Questions and answers on a minibinder for cytochrome c

The target is cytochrome c from Thiobacillaceae: MTRMPYLVGMAMSVLLTANSQAATPDDMIKYRKNVMESNGGLMSATNAIINKKVPFDPQLKGYAQALASLNHGLSSLFPVGSQSQDSDALPEVWTKRDEFESRAHDAEAKATEFAKAAATGKNVDASFKSLSEACKSCHKEFRK

The starting binder, a minibinder of 70 residues: QYVMTDDDFRDYFSGPFGHGPPPDSSLGRFLYADLPEDDPEEREAERRERYHELDDALDEYMEREERRRR

The two are predicted to dock like this:
């Protein structure tokens, strides 16, 4: 006679792992494209205000803050595996990662300084030029 | 020497790390027209040289705009 099996009809503890959405490379590239397009639009809008082409000076503070937000954590837009053949980003974005993150941090810092300048009305031209130079400096090293 | 316009200024800050400027834009036509067809390294070198021209054109654009508003 077999011993009575200990048969616990265990409700399978379905381990409800919270499935966080993982970003695909394609989704990261699309997101990055949209962020950069927004950056271009805001650079253009602030440029028009600063150069007195339009009478929207009261908007400058808000647009400068949006630029600071767009440039926050800029290097996170370029995760490993997100290189695209259609992108002008060089492989050095990933192979010289410390240098790239330093340039991205500088762009964020300059955008933050521009937002401060726009809020006070002091050093607006100089801070906008410094932001533009930070973008150009990154382009010269990390664009094809 | 390329002369940057207001539309080019926008596209300069939109494009270089995304998918590049639209091919039918002024900047896209400058970057992509008549690239060498048969050597990927030569194509890339020519595009890089055109981008260096745009970096200089940005400096000139900003100087022109400063003069205009004075």
């Amino acid at each position: 006679m077999t011993r009575m099996p200990y048969l616990v009809g265990m409700a399978m503890s379905v381990l409800l792992t919270a499935n966080s959405q993982a970003a695909t490379p394609d989704d990261m590239i699309k997101y990055r494209k949209n962020v950069m397009e927004s950056n271009g639009g805001l650079m253009s809008a602030t440029n028009a205000i600063i150069n007195k082409k339009v009478p929207f000076d009261p908007q400058l503070k808000g647009y400068a803050q949006a630029l600071a937000s767009l440039n926050h954590g800029l290097s996170s837009l370029f995760p490993v595996g997100s290189q695209s053949q259609d992108s002008d980003a060089l492989p050095e974005v990933w192979t010289k990662r410390d240098e790239f993150e330093s340039r991205a941090h500088d762009a964020e810092a300059k955008a933050t300084e521009f937002a401060k300048a726009a809020a006070t009305g002091k050093n607006v031209d100089a801070s906008f030029k410094s932001l533009s130079e930070a973008c150009k400096s990154c382009h010269k090293e990390f664009r094809k | 020497q390329y002369v940057m316009t207001d539309d080019d200024f926008r596209d300069y800050f939109s494009g270089p790390f995304g998918h590049g400027p639209p091919p039918d834009s002024s900047l896209g036509r400058f970057l992509y027209a008549d690239l060498p067809e048969d050597d990927p390294e030569e194509r890339e070198a020519e595009r890089r040289e055109r981008y260096h021209e745009l970096d200089d054109a940005l400096d000139e654009y900003m100087e022109r705009e400063e003069r205009r508003r004075r």

Every structure and every outcome below is computed, inferred from how a model judges the interface; nothing here has been measured.

Step 1. Q: Does combining tyrosine 12 to histidine, glutamate 44 to methionine, leucine 58 to aspartate and aspartate 59 to valine favour binding or disfavour it?
A: Disfavours it, by a large predicted margin, so the starting design remains the incumbent. In the incumbent, helix 1's Tyr12 packs against and hydrogen-bonds to target His139. On helix 3, Leu58 and Asp59 both meet target Lys136, Asp59 through a salt bridge, while Glu44 only grazes Lys144. The model finds no reliable placement for the variant. Valine cannot keep the charge pairing with Lys136, which may contribute, but the four mutations are not separated.

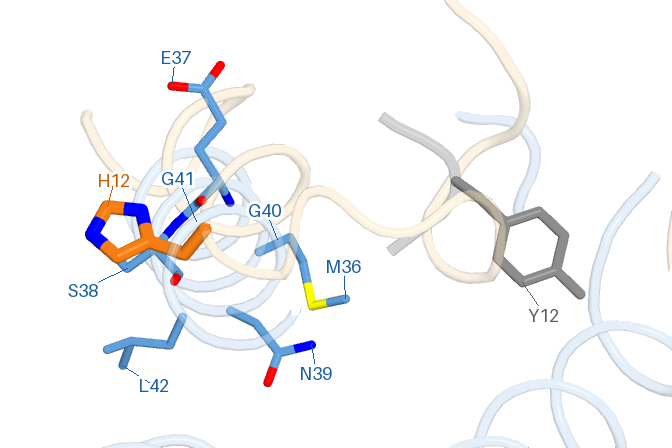
Tyrosine 12 to histidine near target Met36, Asn39 and Gly40, with the old side chain gray, the new one orange and target residues blue, the variant laid onto the earlier pose. Only one of the repeated predictions is pictured each time, with dashes for its possible hydrogen bonds; some don't hold up in repeat predictions, and the text doesn't count them.

Step 2. Q: How would tyrosine 12 to lysine, phenylalanine 13 to leucine, histidine 19 to phenylalanine and glutamate 44 to isoleucine, made together, change the interaction with the target?
A: They would weaken it greatly, according to the prediction, and the incumbent stands. Tyr12 again starts on target His139, and its helix 1 neighbour Phe13 packs on Met43, Ser132 and Cys135. His19, in a loop, has only slight contact with Ser84. The variant has no dependable pose, so its new contacts cannot be read. Losing the aromatic rings at 12 and 13 is a plausible cause, not an isolated one.

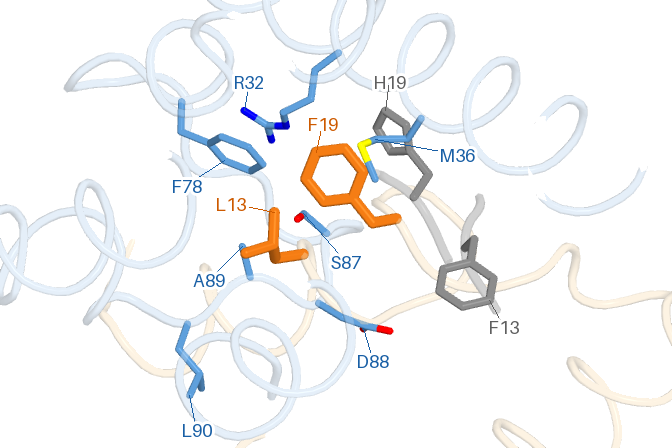
Histidine 19 to phenylalanine and phenylalanine 13 to leucine, with target Phe78, Asp88 and Ala89 among the residues drawn, the variant laid onto the earlier pose.

Step 3. Q: True or false: the variant with tyrosine 32 to arginine and tyrosine 51 to glutamate binds the target less tightly than the incumbent does.
A: True; it is predicted to bind far less tightly, and neither mutation is kept. Tyr32, on helix 2, lies at the edge of target Asp88. Tyr51, on helix 3, does more: it hydrogen-bonds to Asp88 and packs on Asp88 and Arg143. Glutamate gives up the aromatic ring and adds a negative charge near Asp88, a likely handicap. With no trustworthy pose, the pair cannot be untangled.

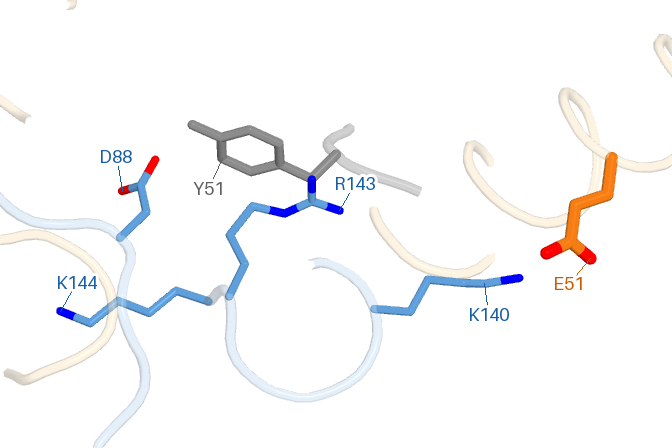
Tyrosine 51 to glutamate beside target Asp88, Lys140, Arg143 and Lys144, the variant laid onto the earlier pose.

Step 4. Q: Does phenylalanine 13 to leucine, alone, favour binding or disfavour it?
A: Disfavours it; the predicted loss is plain, and Phe13 stays. On helix 1, Phe13 packs on target Met43, Ser132 and Cys135, whereas Leu13 keeps only Met43. Tyr12 gains packing on Lys136, and the backbones of Tyr12 and Gly15 gain hydrogen bonds to His139, without rescuing the result. The smaller, non-aromatic side chain probably fills this site less well.

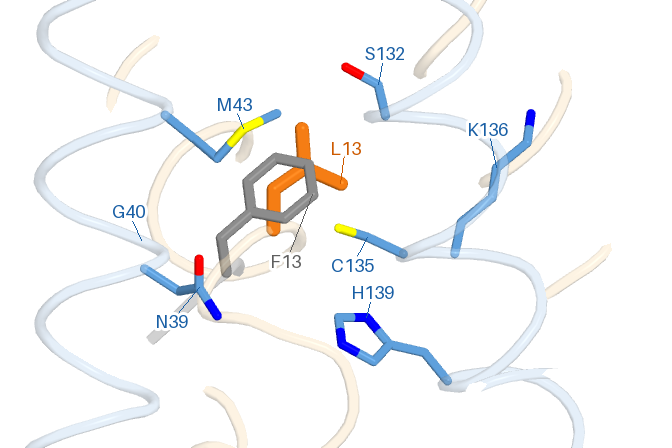
Phenylalanine 13 to leucine, with target Met43, Ser132, Cys135 and His139 among the residues drawn.

Step 5. Q: How would aspartate 6 to proline with glutamate 65 to alanine change the interaction with the target?
A: It would weaken it, the model predicts, and the incumbent is unchanged. Asp6 on helix 1 and Glu65 on helix 3 both form salt bridges with target Lys53. Pro6 holds no lasting contact, and Ala65 merely brushes Asn51. Met62 also loses its packing on Ser132. Removing both negative partners of Lys53 is a reasonable explanation, though their shares remain unknown.

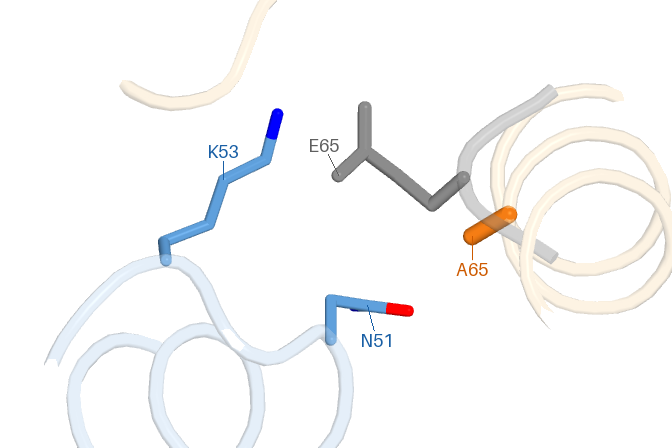
Glutamate 65 to alanine near target Asn51 and Lys53.

Step 6. Q: True or false: the glutamate 44 to lysine variant binds the target less tightly than the incumbent does.
A: False; binding is predicted to be roughly equal, and the mutation is not carried forward. Glu44, on helix 3, makes only marginal contact with target Lys144, and Lys44 makes no steady contact at all. With so little interaction to lose, reversing the charge here probably matters little.

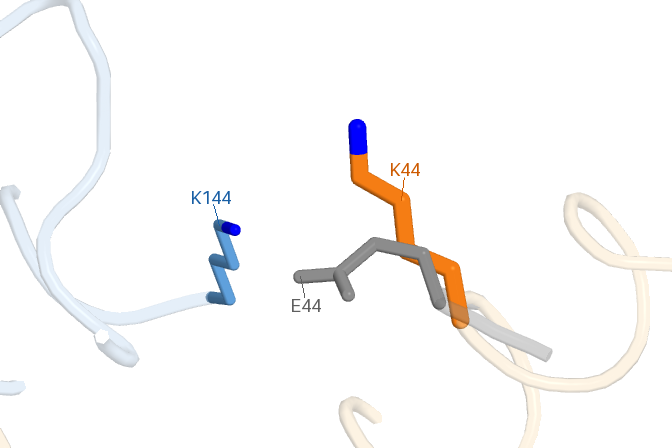
Glutamate 44 to lysine near target Lys144.

Step 7. Q: Does the set glycine 18 to tyrosine, arginine 47 to aspartate, tyrosine 51 to lysine and aspartate 55 to glutamate favour binding or disfavour it?
A: Disfavours it, with a large predicted drop, so none of the four is kept. Gly18, in a loop, lightly meets target Ser87 and Asp88. On helix 3, Arg47 forms a salt bridge with Asp88, Tyr51 contacts Asp88 and Arg143, and Asp55 pairs with Arg143 and packs on Lys136. The variant's pose is too uncertain to interpret. Asp47 would put a negative charge where Arg47 met Asp88, one likely problem among four changes.

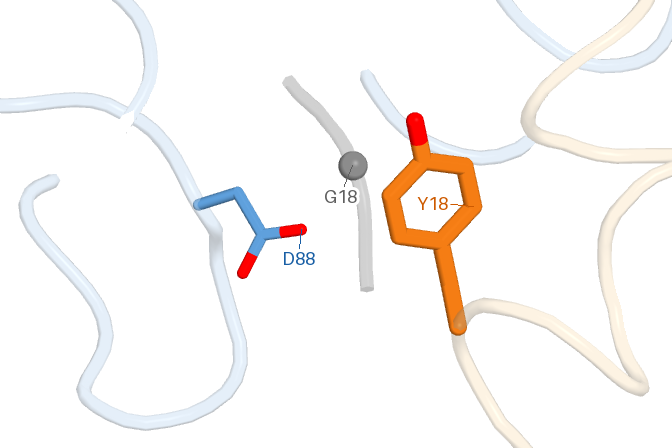
Glycine 18 to tyrosine beside target Asp88, the variant laid onto the earlier pose.

Step 8. Q: How would phenylalanine 9 to leucine, phenylalanine 17 to asparagine, arginine 47 to glutamine and leucine 58 to phenylalanine together change the interaction with the target?
A: They would weaken it severely, by prediction, and the incumbent holds. Phe9, on helix 1, packs on target Met43, Ser44, Asn47 and Phe128; Phe17, in a loop, packs on Phe78 and Cys138. On helix 3, Arg47 pairs with Asp88 and Leu58 rests on Lys136. No confident arrangement emerges for the variant. Polar Asn17 is probably a poor replacement beside Phe78, but its own effect is not isolated.

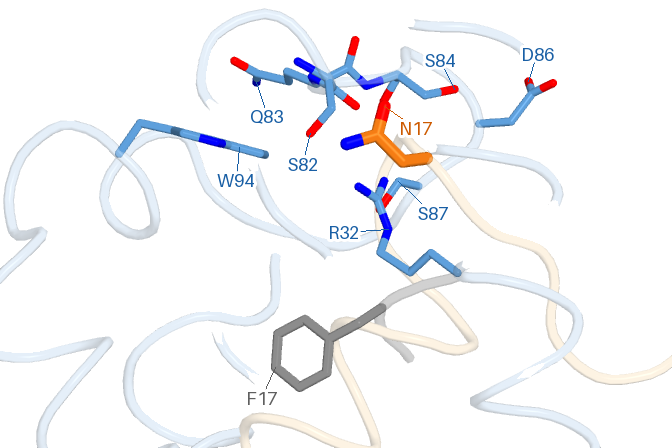
Phenylalanine 17 to asparagine, with target Arg32, Ser84, Asp86 and Ser87 among the residues drawn, the variant laid onto the earlier pose.

Step 9. Q: True or false: the glycine 15 to aspartate variant binds the target less tightly than the incumbent does.
A: False; it is predicted to bind more tightly, and it becomes the incumbent, carrying Asp15 forward. Loop residue Gly15 has no steady contact, while Asp15 sits near target Glu37, a like charge that should not help in itself. Around it, backbone-to-backbone hydrogen bonds appear from Ser14 to Glu37 and from Phe17 and Gly18 to Asp88. These may outweigh that repulsion and Met62's lost packing on Ser132.

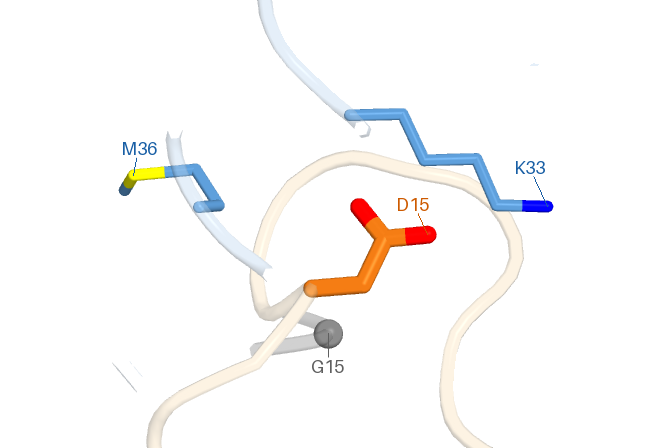
Glycine 15 to aspartate near target Lys33 and Met36.

Step 10. Q: Does combining phenylalanine 13 to alanine, phenylalanine 17 to methionine, leucine 58 to isoleucine and glutamate 65 to aspartate favour binding or disfavour it?
A: Disfavours it, and the predicted fall is large; the Asp15 design stays the incumbent. There, Phe13 packs on target Met43, Ser132 and Cys135, and Phe17 now reaches Phe78, Ala89, Cys138, His139, Phe142 and Arg143. Leu58 lies on Lys136, and Glu65 pairs with Lys53. The variant yields no dependable pose. Shrinking Phe13 to alanine plausibly costs much packing, though four mutations share the result.

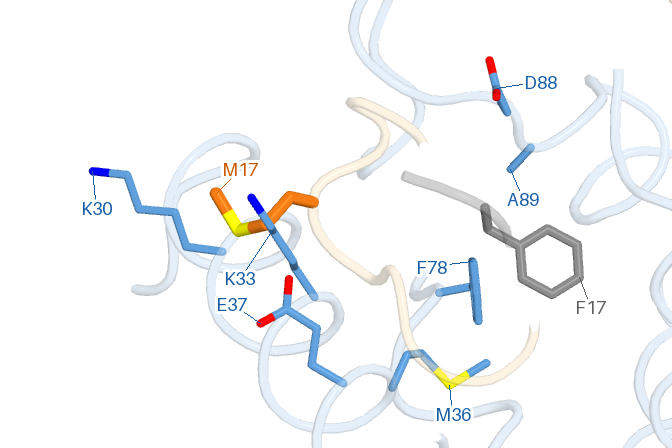
Phenylalanine 17 to methionine, with target Met36, Phe78, Asp88 and Ala89 among the residues drawn, the variant laid onto the earlier pose.

Step 11. Q: How would tyrosine 61 to threonine change the interaction with the target?
A: It would weaken it, on the model's prediction, and Tyr61 remains. This helix 3 tyrosine hydrogen-bonds to target Asn47; Thr61 makes no lasting contact. Asp15 moves from Glu37 to pack on Lys33, and Met62 regains Ser132, yet the result is still worse. The smaller threonine probably cannot replace tyrosine's reach to Asn47.

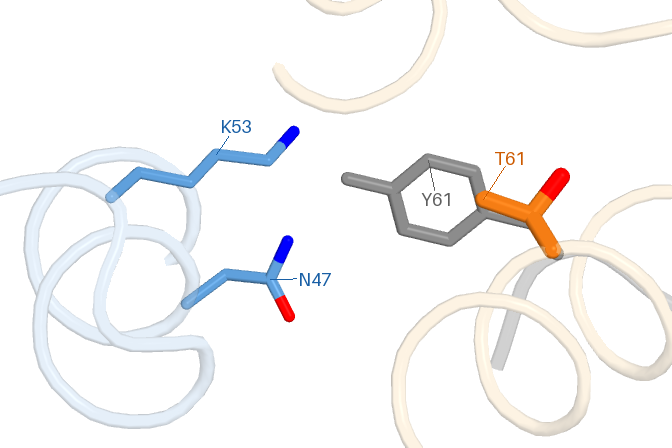
Tyrosine 61 to threonine near target Asn47 and Lys53.

Step 12. Q: True or false: the glutamate 65 to aspartate variant binds the target less tightly than the incumbent does.
A: True; it is predicted to bind less tightly, so Glu65 is retained. On helix 3, Glu65 packs on target Asn51 and forms a salt bridge with Lys53. Asp65 keeps Asn51, adding a hydrogen bond, but loses the salt bridge. The charge is the same, so the shorter side chain is the likely reason.

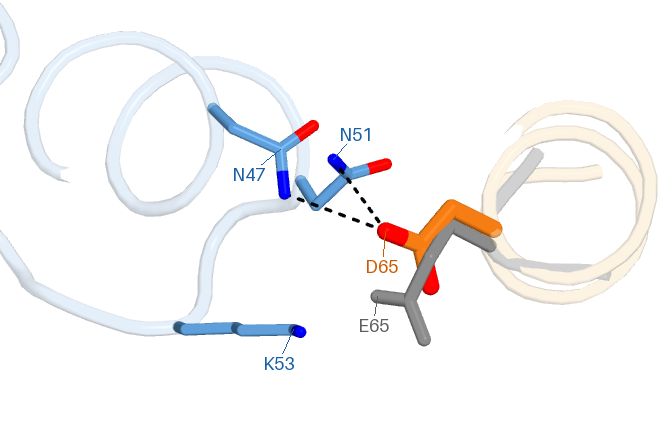
Glutamate 65 to aspartate near target Asn47, Asn51 and Lys53.

Step 13. Q: Does phenylalanine 13 to methionine with arginine 68 to tyrosine favour binding or disfavour it?
A: Disfavours it, a plain predicted loss, and the incumbent is kept. Met13 still packs on target Met43, Ser132 and Cys135, as Phe13 does. On helix 3, Arg68 sits near like-charged Lys53, while Tyr68 only skims Asn51. Arg47, Met62 and Glu65 even gain contacts. The listed contacts therefore do not explain the decline, nor show which mutation causes it.

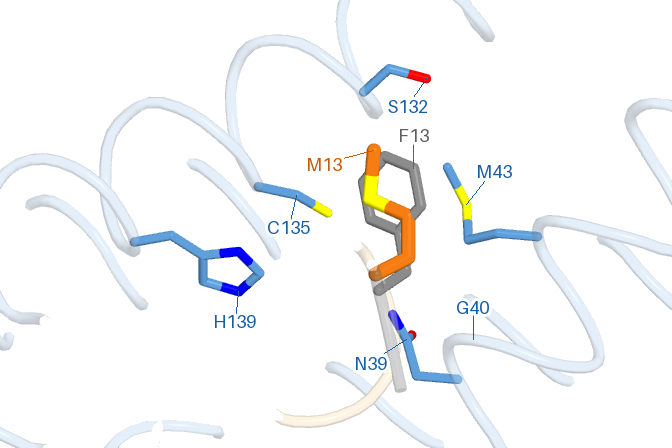
Phenylalanine 13 to methionine, with target Met43, Ser132, Cys135 and His139 among the residues drawn.

Step 14. Q: How would proline 16 to glycine change the interaction with the target?
A: It likely wouldn't change it: the prediction is about level, and Pro16 stays. This loop proline packs on target Met36 and His139, contacts that glycine reduces to light touches. Tyr12 also leaves His139, but Asp15 gains a salt bridge with Arg143. That new charge pairing may offset the lost packing.

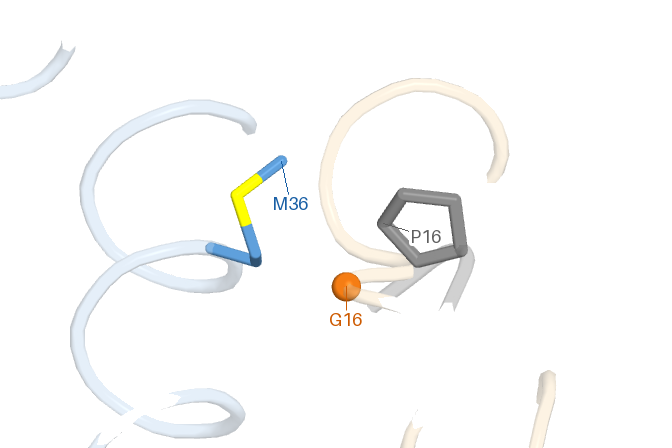
Proline 16 to glycine near target Met36, the old binder laid onto the new pose.

Step 15. Q: True or false: the variant with histidine 19 to phenylalanine and histidine 52 to alanine binds the target less tightly than the incumbent does.
A: False; it is predicted to bind more tightly, and both mutations join Asp15 in the new incumbent. Loop residue His19 packs on target Asp86 and hydrogen-bonds to its backbone; Phe19 instead packs on Phe78, Asp88, Ala89 and Val93. Helix 3's His52 has no steady contact, and Ala52 barely meets Arg143. Phe17 gains Leu74 and Phe100 while losing backbone hydrogen bonds to Ser87 and Asp88. Greater hydrophobic contact may explain the gain, but the two mutations are not tested apart.

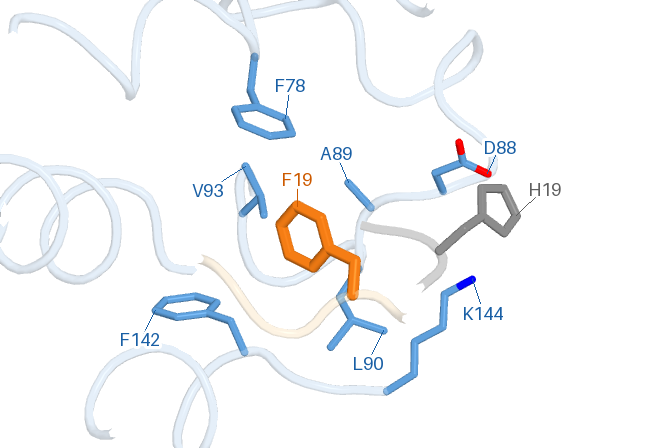
Histidine 19 to phenylalanine, with target Phe78, Asp88, Ala89 and Val93 among the residues drawn, the old binder laid onto the new pose.

Step 16. Q: Does the set aspartate 7 to glutamate, glutamate 42 to alanine, glutamate 49 to arginine and arginine 68 to glutamate favour binding or disfavour it?
A: Favours it, by prediction, and all four mutations carry forward in a new incumbent. Residue 7, on helix 1, and residues 42 and 49, on helix 3, have no steady target contact before or after. Arg68 packs on like-charged target Lys53 and hydrogen-bonds to Asn51's backbone; Glu68 makes neither contact. Arg47 gains a hydrogen bond to Lys144's backbone, and Glu65 gains one to Asn47. Removing a positive charge beside Lys53 may help, but the credit cannot be divided.

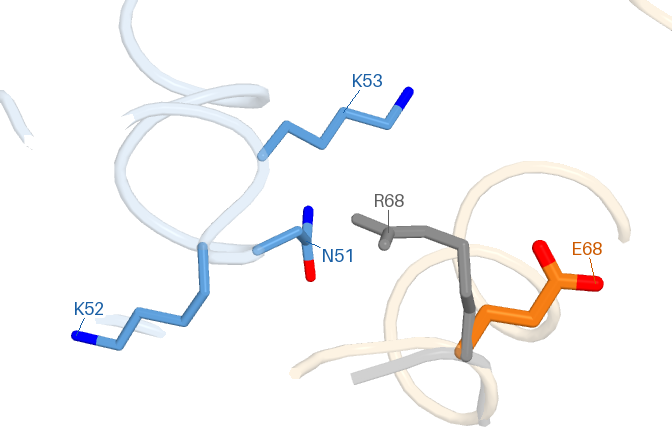
Arginine 68 to glutamate near target Asn51, Lys52 and Lys53.

Step 17. Q: How would arginine 69 to glutamine change the interaction with the target?
A: It would weaken it, the prediction says, so Arg69 stays. At the end of helix 3, in a loop, Arg69 forms a salt bridge with target Asp125 and hydrogen-bonds to Asn51 and to Ile50's backbone. Gln69 keeps Asn51 but loses the other two. Uncharged glutamine cannot form the salt bridge, a likely reason for the decline.

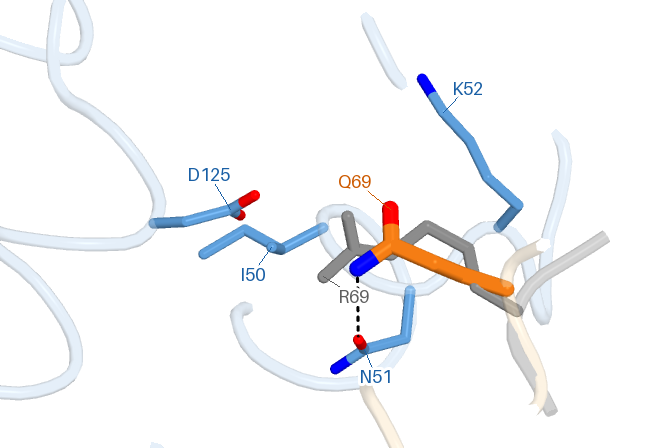
Arginine 69 to glutamine near target Ile50, Asn51, Lys52 and Asp125.

Step 18. Q: True or false: the variant with aspartate 15 to tryptophan and phenylalanine 19 to histidine binds the target less tightly than the incumbent does.
A: False; binding is predicted to be roughly equal, and the incumbent is not replaced. Trp15 packs on target Glu37, while His19 gives up Leu90 and Val93 but hydrogen-bonds to Arg32, Asp86 and Asp88. Elsewhere, Asp55 loses its salt bridge with Arg143 and Phe17 loses Met36. New polar contacts may balance these losses, though the pair hides each mutation's own effect.

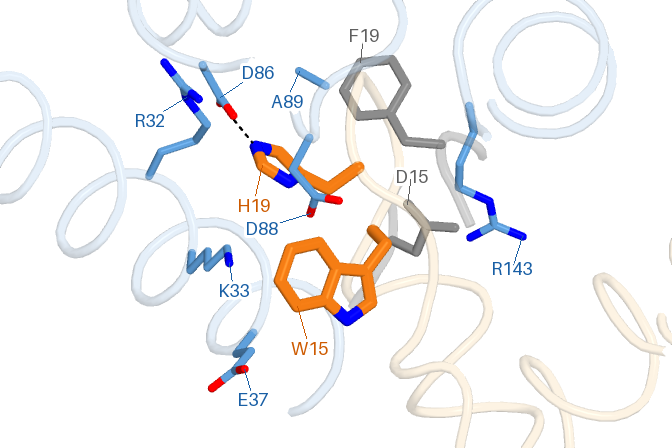
Phenylalanine 19 to histidine and aspartate 15 to tryptophan, with target Arg32, Glu37, Asp88 and Arg143 among the residues drawn.

The overall best is the design from step 16, predicted to be far better than the start. It carries Glu7, Asp15, Phe19, Ala42, Arg49, Ala52 and Glu68: QYVMTDEDFRDYFSDPFGFGPPPDSSLGRFLYADLPEDDPEAREAERRRRYAELDDALDEYMEREERERR

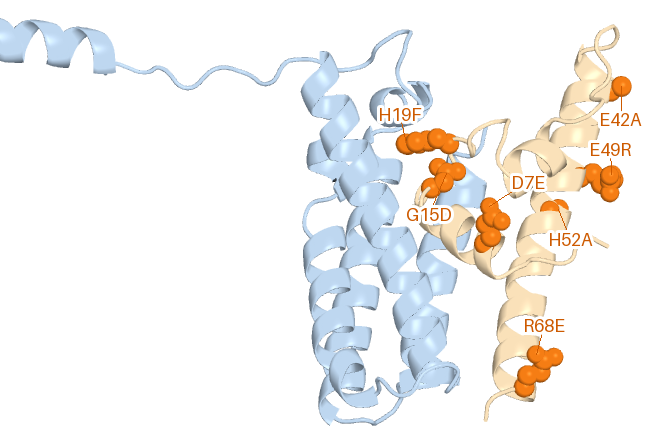
The whole final complex, with the target pale blue, the binder pale orange and the side chains that differ from the start shown as orange spheres.

What does this target want from a binder? The predictions favor a large aromatic at position 13, against target Met43, Ser132 and Cys135: leucine alone is worse, and the other replacements fail in company. Phe9 and Phe17 also supply broad hydrophobic packing, though they are tested only within groups. Phe19 suits the patch around Phe78, Ala89 and Val93, but histidine there comes out level when paired with Trp15, so it is not a strict need.

Charge and length matter at the edges. The predictions favor glutamate at 65, long enough to pair with Lys53, arginine at 69 for Asp125, and tyrosine at 61 for Asn47. Asp15 helps when it replaces glycine. Positions 44 and 16 tolerate the single changes tried.

What looks best avoided is shortening Glu65, neutralising Arg69 or trimming Phe13 and Tyr61. Changing Tyr12, Arg47, Tyr51 or Leu58 also looks risky, but each was altered only alongside others, so that caution is tentative.